Nanobody mutations against a sigma-70 family RNA polymerase sigma factor

Target, a sigma-70 family RNA polymerase sigma factor, possibly a single domain: MIISDFTVPELNYFRENCNFVGLEIRVFDLRSQGVPLEEIAEILNMSVDGVKKISRKVNKKIIRVL

Starting nanobody, numbered sequentially along the chain: QVQLVESGGGLVRPGGSLRLSCAASGSSIRRLILGWYRQAPGKQRELVARIINEDNIYYADSVKGRFTISRDNAKNAVYLQMNSLKPEDTAVYYCNAIDFLTDSYHYWGQGTQVTVSS

Predicted complex (target, then binder):
């Protein structure tokens, strides 16, 4: 969980260019604040495995814009 | 597994230049976010520069206008051109790679010493 190490302009670049949809937006924003996936699952009322799936999609979309 | 090896450090006079190189192996740098950090004795490690892609590059305020990060995907390498060096730039410089396929794992080189002194 490393997105929280990025600067605000870098985070904005990802938001503007990664085409995050649905819960991906929330998962990216919470990860960017340093929230662990287990806590994200509690916040979103979902299973940890469900959050992990979304988080991997977020990662793949970040890779697309590198 | 990504391995990073820095080179190009050394002793240089104030106002001089150095070019640091970082050779990556084990993965293509096309899929990595690459950067340079530095750590001076008794100080916390700080981000110096990071390249997401050629249109999105971050520099620390202390080096902006003097340092340039670049990458060469064909050579699987990342570079830091350091101009107008100051004694305050004296530090161990580390190459860093972030791999989002492995859950955003950071890979670090062993570091290369840069000393700016009269």
């Amino acid at each position: 969980m490393i997105i929280s190490d990025f600067t605000v302009p870098e985070l904005n670049y990802f938001r503007e260019n990664c085409n995050f949809v649905g819960l991906e937006i929330r998962v990216f924003d919470l990860r960017s604040q340093g929230v662990p996936l287990e806590e994200i699952a509690e916040i979103l009322n979902m299973s940890v495995d469900g959050v992990k799936k979304i988080s991997r999609k977020v990662n793949k979309k970040i890779i697309r814009v590198l | 597994q990504v391995q990073l090896v820095e080179s190009g450090g050394g002793l240089v006079r104030p106002g001089g230049s150095l070019r640091l190189s970082c050779a990556a192996s084990g993965s293509s740098i096309r899929r990595l976010i690459l950067g340079w950090y530095r750590q001076a004795p008794g100080k916390q490690r700080e981000l110096v520069a990071r390249i997401i892609n050629e249109d999105n590059i971050y520099y620390a305020d202390s080096v902006k206008g003097r340092f340039t990060i670049s990458r060469d995907n064909a050579k699987n390498a990342v570079y830091l051109q350091m101009n107008s060096l100051k004694p305050e730039d004296t530090a161990v410089y580390y190459c860093n790679a972030i791999d989002f396929l492995t859950d955003s794992y950071h890979y670090w080189g062993q570091g290369t010493q840069v000393t700016v002194s009269s």

All structures and outcomes here were computed by prediction, and none was measured in an assay.

Round 1. The starting design, the first baseline, received L32K and R50N. Binder Leu32, in CDR1, had grazed target Leu66. Binder Arg50, in CDR2, had formed a salt bridge with target Glu10, hydrogen-bonded to the Asp5 backbone and lain against Phe6. Binding-wise, the variant was predicted to be severely impaired. It could not be placed reliably on the target. Asparagine lacks arginine's charge and reach, a plausible cause, although Lys32 may have contributed.

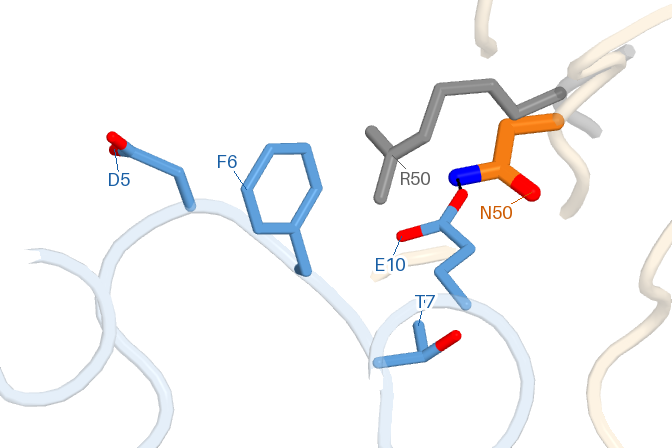
R50N near target Asp5, Phe6, Thr7 and Glu10, with the old side chain gray, the new one orange and target residues blue. Dashes in these pictures mark polar contacts in a single prediction; a bond that most other predictions lack is treated as absent in the text.

Round 2. R50F was paired with F100L. Binder Phe100, in CDR3, had nestled among target Ile3, Phe6, Asn59, Ile62 and Ile63, its backbone hydrogen-bonding to Asn59. This binder was expected to bind far less avidly than the baseline. No trustworthy complex emerged. Phenylalanine cannot pair with target Glu10, and leucine probably filled the hydrophobic site less fully.

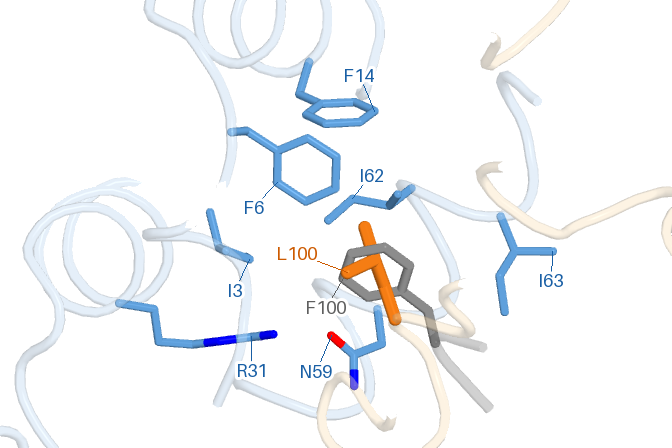
F100L, overlaid on the earlier pose, with target Phe6, Asn59, Ile62 and Ile63.

Round 3. I33V and I98L altered two aliphatic binder residues: Ile33 in CDR1 had touched target Phe6 and Leu66, and Ile98 in CDR3 had touched Phe6. The predicted effect on binding was about neutral, and the baseline stood. Val33 and Leu98 kept those contacts, and Leu98 also reached target Ile2. This greasy surface apparently tolerated small changes of shape.

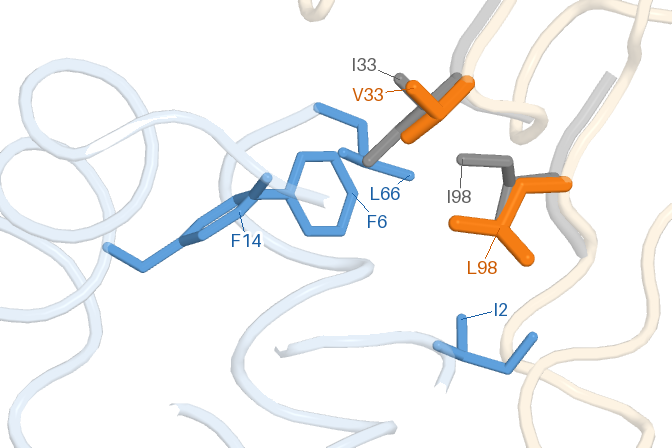
I33V and I98L with target Ile2, Phe6, Phe14 and Leu66.

Round 4. L32Y and R50L came with I52V, in CDR2, where the isoleucine had rested against target Glu10, Tyr13 and Phe14. With these mutations, computed affinity fell steeply. The binding mode was uncertain. Leucine could offer no salt bridge and valine less surface, but neither could be separated from the bulkier Tyr32.

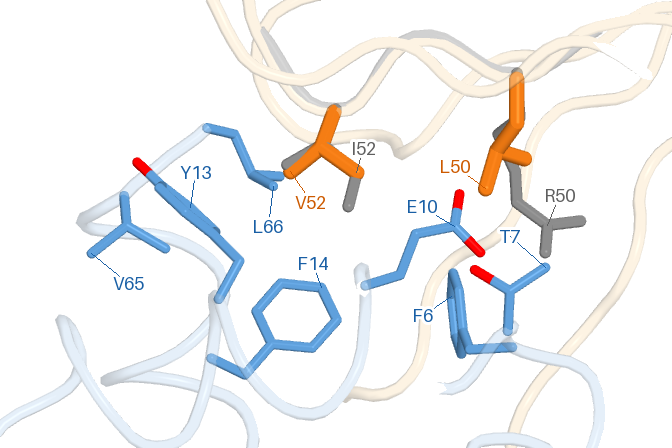
I52V and R50L, overlaid on the earlier pose, with target Phe6, Glu10, Tyr13 and Phe14.

Round 5. N53M accompanied F100Y at the hydrophobic site. Binder Asn53, in CDR2, had hydrogen-bonded to target Tyr13 and the Val65 backbone while touching Leu66. In modelled binding, the variant was greatly impaired. No dependable arrangement was found. Methionine cannot reproduce the amide's hydrogen bonds, and tyrosine may have brought a hydroxyl into nonpolar surroundings.

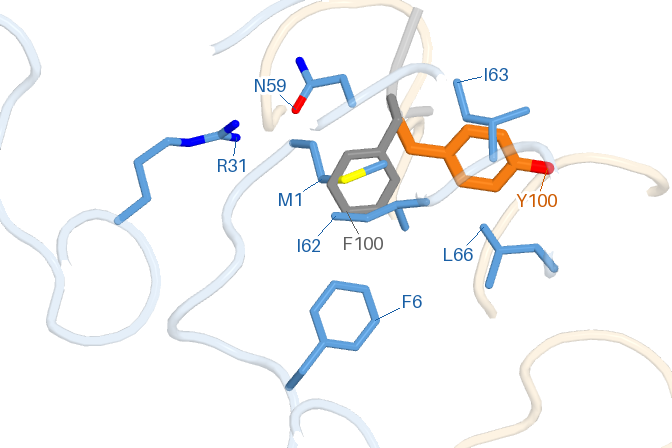
F100Y with target Phe6, Asn59, Ile62 and Ile63.

Round 6. I33P and R50G changed two binder residues that had touched target Phe6. S104F replaced a CDR3 serine that had contacted target Ile2 and hydrogen-bonded to target Arg31. The binder was predicted to bind much less avidly than the baseline. Its position was unresolved. Glycine removed the salt-bridging side chain altogether, while proline may have strained the backbone and phenylalanine crowded the loop.

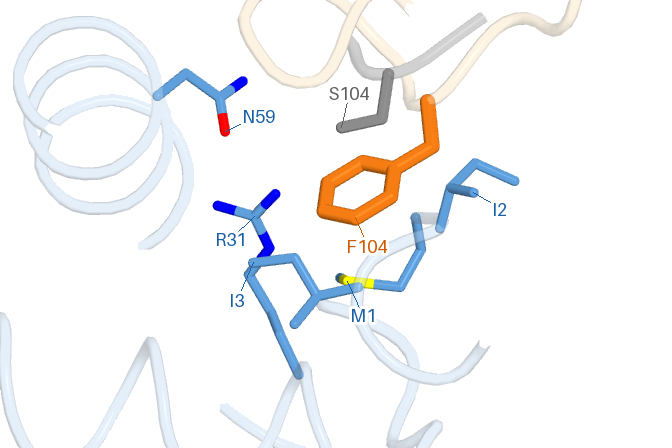
S104F, overlaid on the earlier pose, with target Ile2, Arg31 and Asn59.

Round 7. I52T, L101F and S104G were combined. Binder Ile52 had lain by target Tyr13 and Phe14, Leu101 in CDR3 against target Ile63, and Ser104 by target Ile2 and Arg31. The computed effect on binding was negative. The nanobody shifted: Thr52 only brushed target Leu66, Gly104 brushed Ile2, and Phe101 found no lasting partner. Binder Ile33 and Arg50 left target Phe6, while framework Tyr37 and Leu47 met target Glu10. Losing hydrophobic bulk at position 52 may have loosened the original fit.

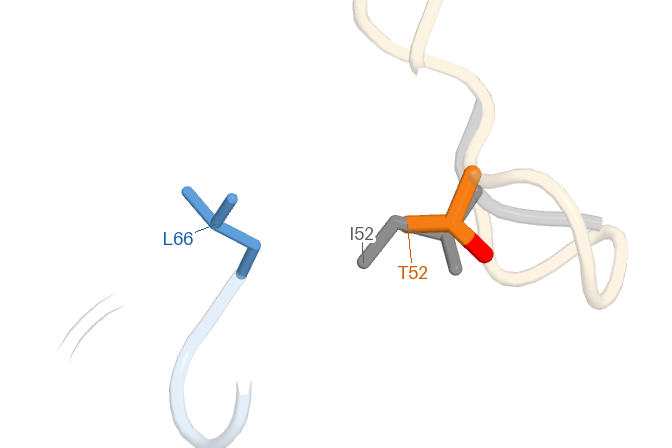
I52T and target Leu66, with the old binder overlaid on the new pose.

Round 8. R50M and F100W, at the salt bridge and the hydrophobic site, were joined by N56I in CDR2, where the asparagine had leaned on target Tyr13. Predicted affinity dropped sharply. No credible complex was obtained. Methionine offers length without charge, and tryptophan may have been too large for the space that phenylalanine occupied.

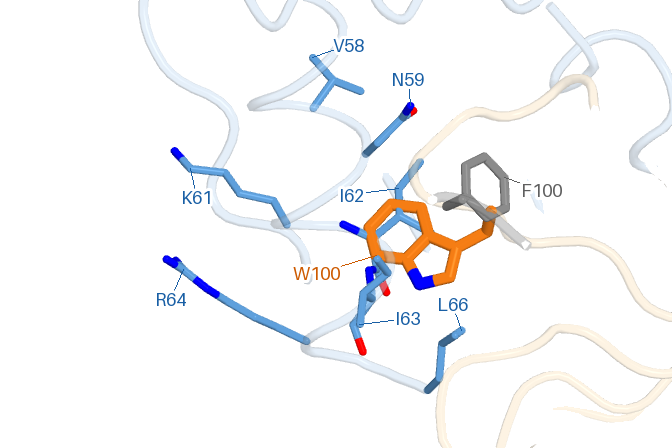
F100W, overlaid on the earlier pose, with target Asn59, Ile62, Ile63 and Leu66.

Round 9. I52S and N53S shortened the neighboring binder residues that had engaged target Tyr13, Phe14 and the Val65 backbone. Binding-wise, the variant was computed to be impaired. Ser52 just reached target Leu66, and Ser53 held no stable contact. The nanobody moved, with its Ile33 and Arg50 leaving target Phe6 and its Tyr37 meeting target Thr7 and Glu10. The resemblance to round 7 suggested that Ile52 helped fix the orientation.

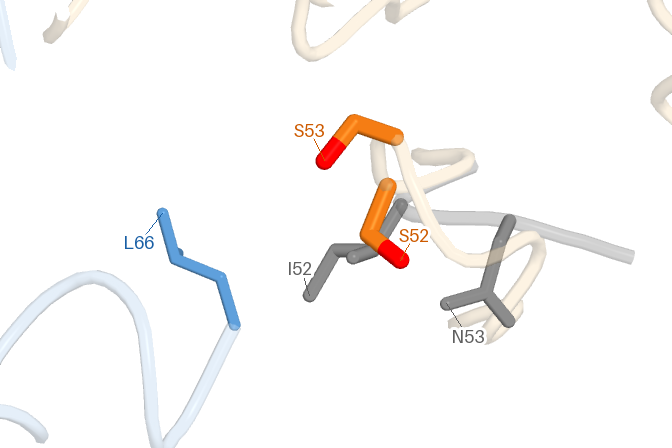
I52S and N53S with target Leu66, the old binder overlaid on the new pose.

Round 10. R50K and N56I changed the binder's partners for target Glu10 and Tyr13, respectively. This binder was expected to bind less avidly than the baseline. Lys50 kept the salt bridge but lost target Phe6 and the Asp5 backbone. Ile56 touched target Pro9 and Tyr13, while binder Asn53 lost its hydrogen bonds. Positive charge seemed to preserve a defined complex without replacing arginine's broad guanidinium group, though Ile56 may have shared responsibility for the decline.

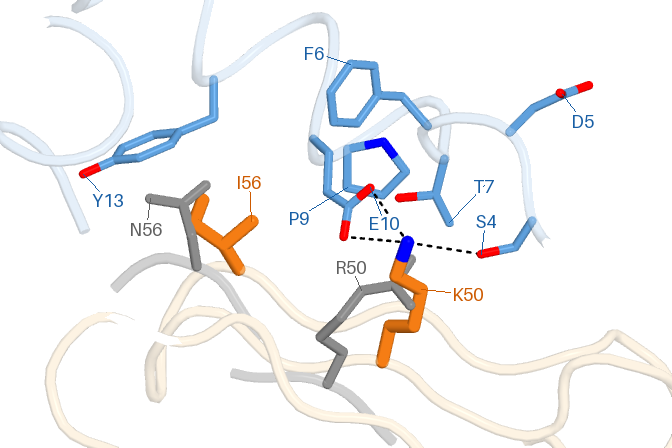
R50K and N56I with target Asp5, Phe6, Pro9, Glu10 and Tyr13.

Round 11. R50P came with Y58N and L101V. Besides the Arg50 salt bridge, these affected binder Tyr58, which had covered target Thr7 and Glu10, and Leu101, which had met target Ile63. The predicted effect on binding was strongly negative. The docking was too uncertain to interpret. Proline probably disturbed the strand as well as removing the charge, and both other replacements offered less nonpolar surface.

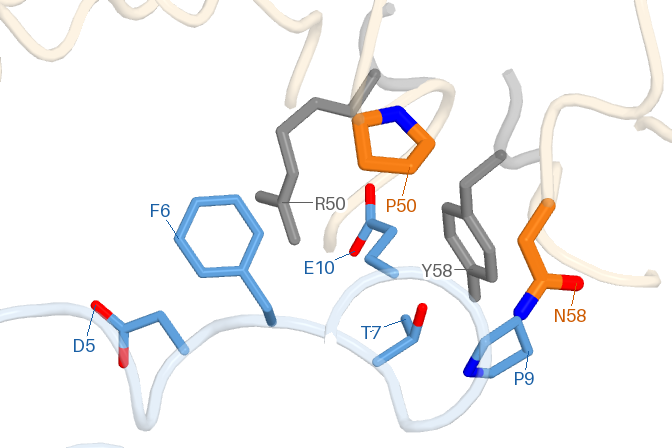
R50P and Y58N, overlaid on the earlier pose, with target Asp5, Phe6, Thr7 and Glu10.

Round 12. R50E, F100D and S104G replaced the binder residues facing target Glu10, the Ile62 and Ile63 patch, and target Arg31, respectively. With them, modelled affinity fell a long way. No convincing placement appeared. Glu50 would be expected to repel target Glu10, and burying Asp100 among hydrophobic side chains would be costly.

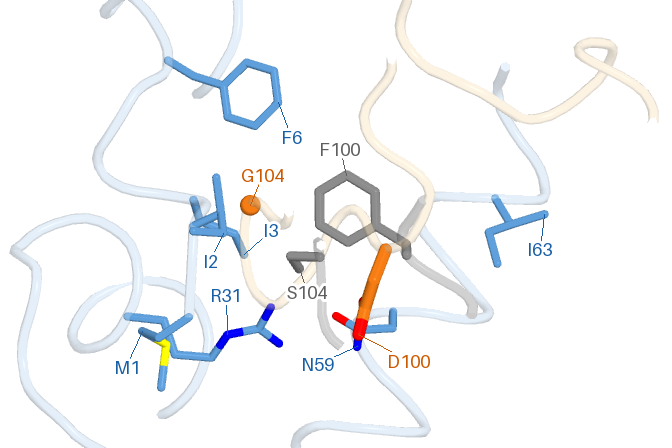
F100D and S104G, overlaid on the earlier pose, with target Ile2, Phe6, Arg31 and Asn59.

Round 13. L32M changed the binder residue skirting target Leu66, while R50M and Y58H changed two that had contacted target Glu10. The variant's predicted binding was badly impaired. The complex was poorly defined, as it had been whenever position 50 lost its positive charge. That pattern implicated the salt bridge, although other mutations were always present.

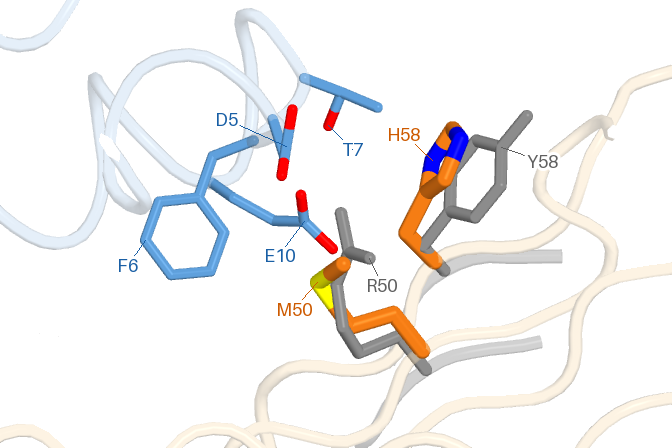
R50M and Y58H with target Asp5, Phe6, Thr7 and Glu10.

Round 14. R31L, S104G and Y105A were introduced together. The binder's own Arg31, in CDR1, had lightly touched target Ile63 and Leu66; Ser104 had hydrogen-bonded to the target's Arg31; and Tyr105 had lacked a regular partner. The binder was predicted to bind more avidly than the baseline, and it became the new baseline. Leu31 remained peripheral, and neither Gly104 nor Ala105 held a contact. However, binder Asp103 gained a salt bridge with target Arg31 and a hydrogen bond to Asn59, and binder His106 met target Asp5. Smaller side chains may have let CDR3 resettle, but S104G had also appeared in weaker variants, and no mutation could be credited alone.

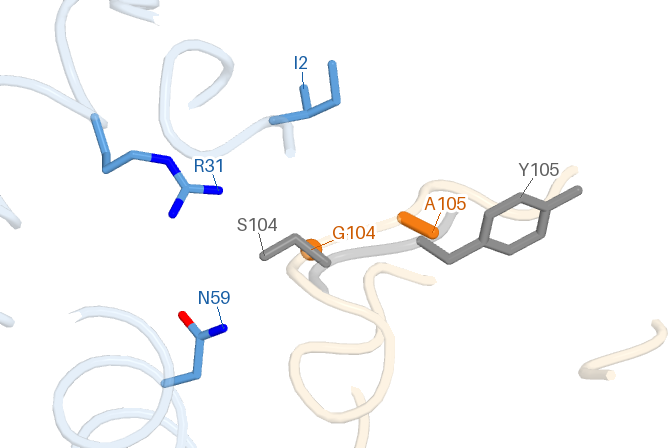
S104G and Y105A with target Ile2, Arg31 and Asn59.

Round 15. The new baseline received L32F, F100L and D103Y. Binder Leu32 had skimmed target Leu66, Phe100 had filled the hydrophobic site, and Asp103 had bonded to target Arg31 and Asn59. The computed effect on binding was strongly negative. Phe32 stayed marginal. Leu100 kept target Asn59, Ile62 and Ile63 but lost Ile3 and Phe6, while Tyr103 traded its predecessor's polar bonds for contact with target Met1. Incomplete filling and lost polar pairing probably both mattered.

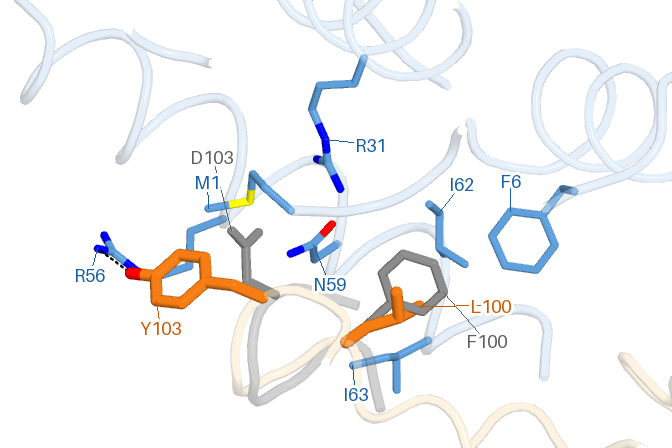
F100L and D103Y with target Met1, Phe6, Arg31, Asn59, Ile62 and Ile63.

Round 16. L32P, I98P and F100M altered the binder beside target Leu66, against target Phe6 and within the hydrophobic site, respectively. Expected affinity fell drastically. The nanobody could not be positioned with confidence. The prolines may have distorted CDR1 and CDR3, and flexible methionine was probably a poor substitute for a flat ring.

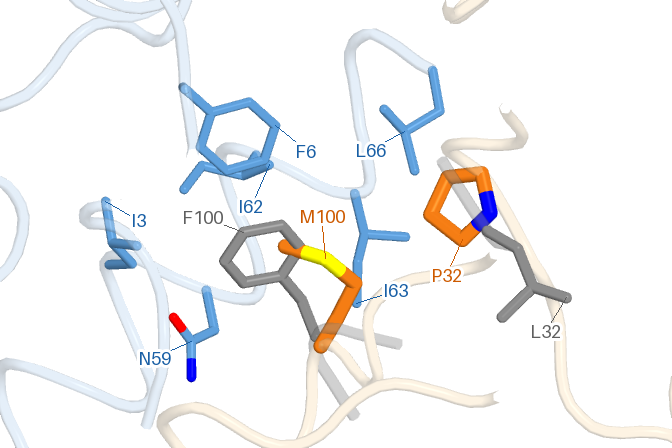
F100M and L32P, overlaid on the earlier pose, with target Phe6, Ile62, Ile63 and Leu66.

Round 17. N56G was paired with H106Q. Binder Asn56 had rested on target Tyr13, and His106, in CDR3, had touched and hydrogen-bonded to target Asp5. Binding-wise, the variant was predicted to be improved, and both mutations entered the baseline. Gly56 only grazed target Tyr13, Gln106 lay against target Ile2, and binder Tyr58 gained contact with target Glu10. Binder Asp103 lost its salt bridge, which was therefore apparently dispensable. These contacts did not clearly explain the gain; glycine may have eased the CDR2 turn.

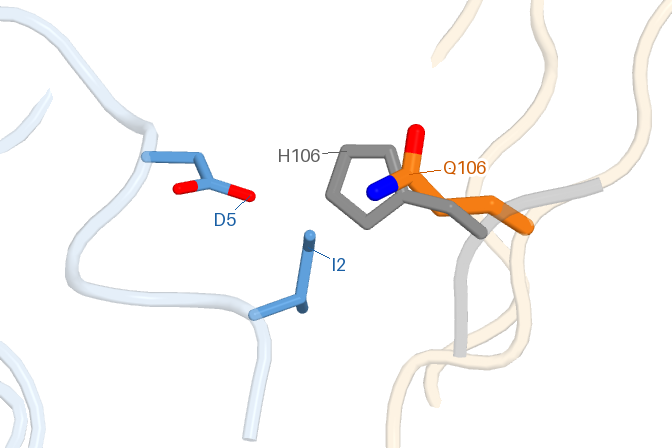
H106Q with target Ile2 and Asp5.

Round 18. L32I and N53F were made on this baseline. Binder Leu32 had bordered target Leu66, and Asn53 had hydrogen-bonded to target Tyr13 and the Val65 backbone. The binder was expected to bind far less avidly than the baseline. No reliable geometry resulted. Like methionine in round 5, phenylalanine could not supply the amide's hydrogen bonds, though the branched Ile32 may also have interfered.

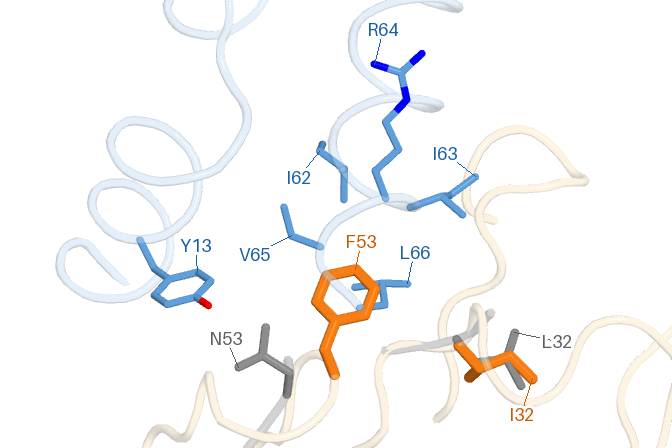
N53F and L32I, overlaid on the earlier pose, with target Tyr13, Val65 and Leu66.

Round 19. L32H, D55Y and I98L were combined. Binder Leu32 had brushed target Leu66, Asp55 in CDR2 had brushed target Tyr13, and Ile98 had lain against target Ile2 and Phe6. The predicted effect on binding was heavily negative. Tyr55 settled against target Tyr13, but His32 had no lasting contact and Leu98 scarcely reached Phe6. Binder Ile33, Arg50 and Tyr58 lost their packing against target Phe14, Phe6 and Glu10, respectively. Since I98L had been tolerated in round 3, the other mutations seemed likelier causes; Leu32 may have supported the loops from within.

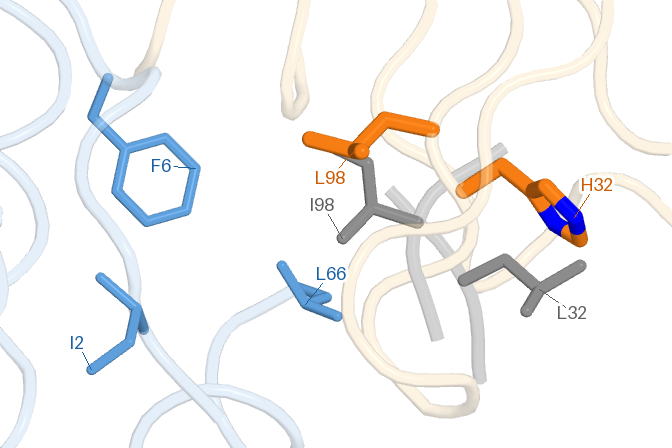
I98L and L32H with target Ile2, Phe6 and Leu66.

The best design was that of round 17, carrying R31L, N56G, S104G, Y105A and H106Q. It was predicted to bind far better than the start, with moderate confidence in the modelled interface.

Final nanobody: QVQLVESGGGLVRPGGSLRLSCAASGSSIRLLILGWYRQAPGKQRELVARIINEDGIYYADSVKGRFTISRDNAKNAVYLQMNSLKPEDTAVYYCNAIDFLTDGAQYWGQGTQVTVSS

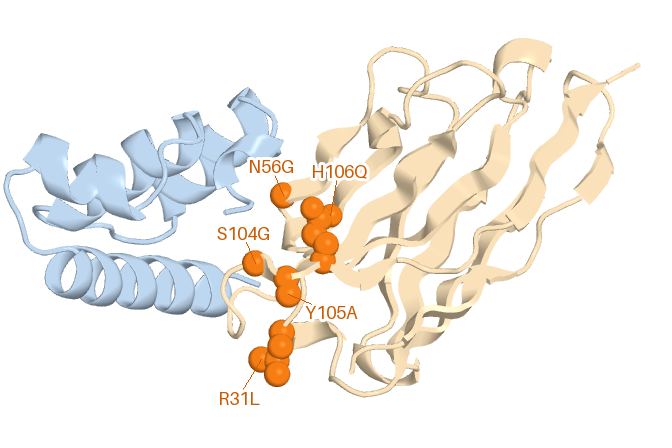
The final complex, with the target pale blue, the binder pale orange and side chains differing from the start as orange spheres.

For this target, the predictions favored a hydrophobic interface edged by well-placed polar groups. Binder position 100 suited phenylalanine, set among target Ile2, Ile3, Phe6, Asn59, Ile62 and Ile63. Position 50 suited arginine, which joined target Glu10, Phe6 and the Asp5 backbone. Position 52 suited a full-sized aliphatic group against target Tyr13 and Phe14, and position 53 an amide bonding to target Tyr13 and the Val65 backbone. Aliphatic binder residues at 33, 98 and 101 covered target Phe6, Leu66 and Ile63, supported by binder Tyr58 at target Glu10 and binder Asp103 at target Asn59.

The predicted gains came at the margins, from combinations that included small residues at binder positions 56, 104 and 105. The predictions disfavored removing the charge at 50, replacing the ring at 100, putting small polar residues at 52 or hydrophobic ones at 53, and introducing prolines. They also favored keeping binder Leu32, since every variant that changed it fared far worse despite its slight contact with the target. Because mutations always came in groups, each of these preferences remained an inference.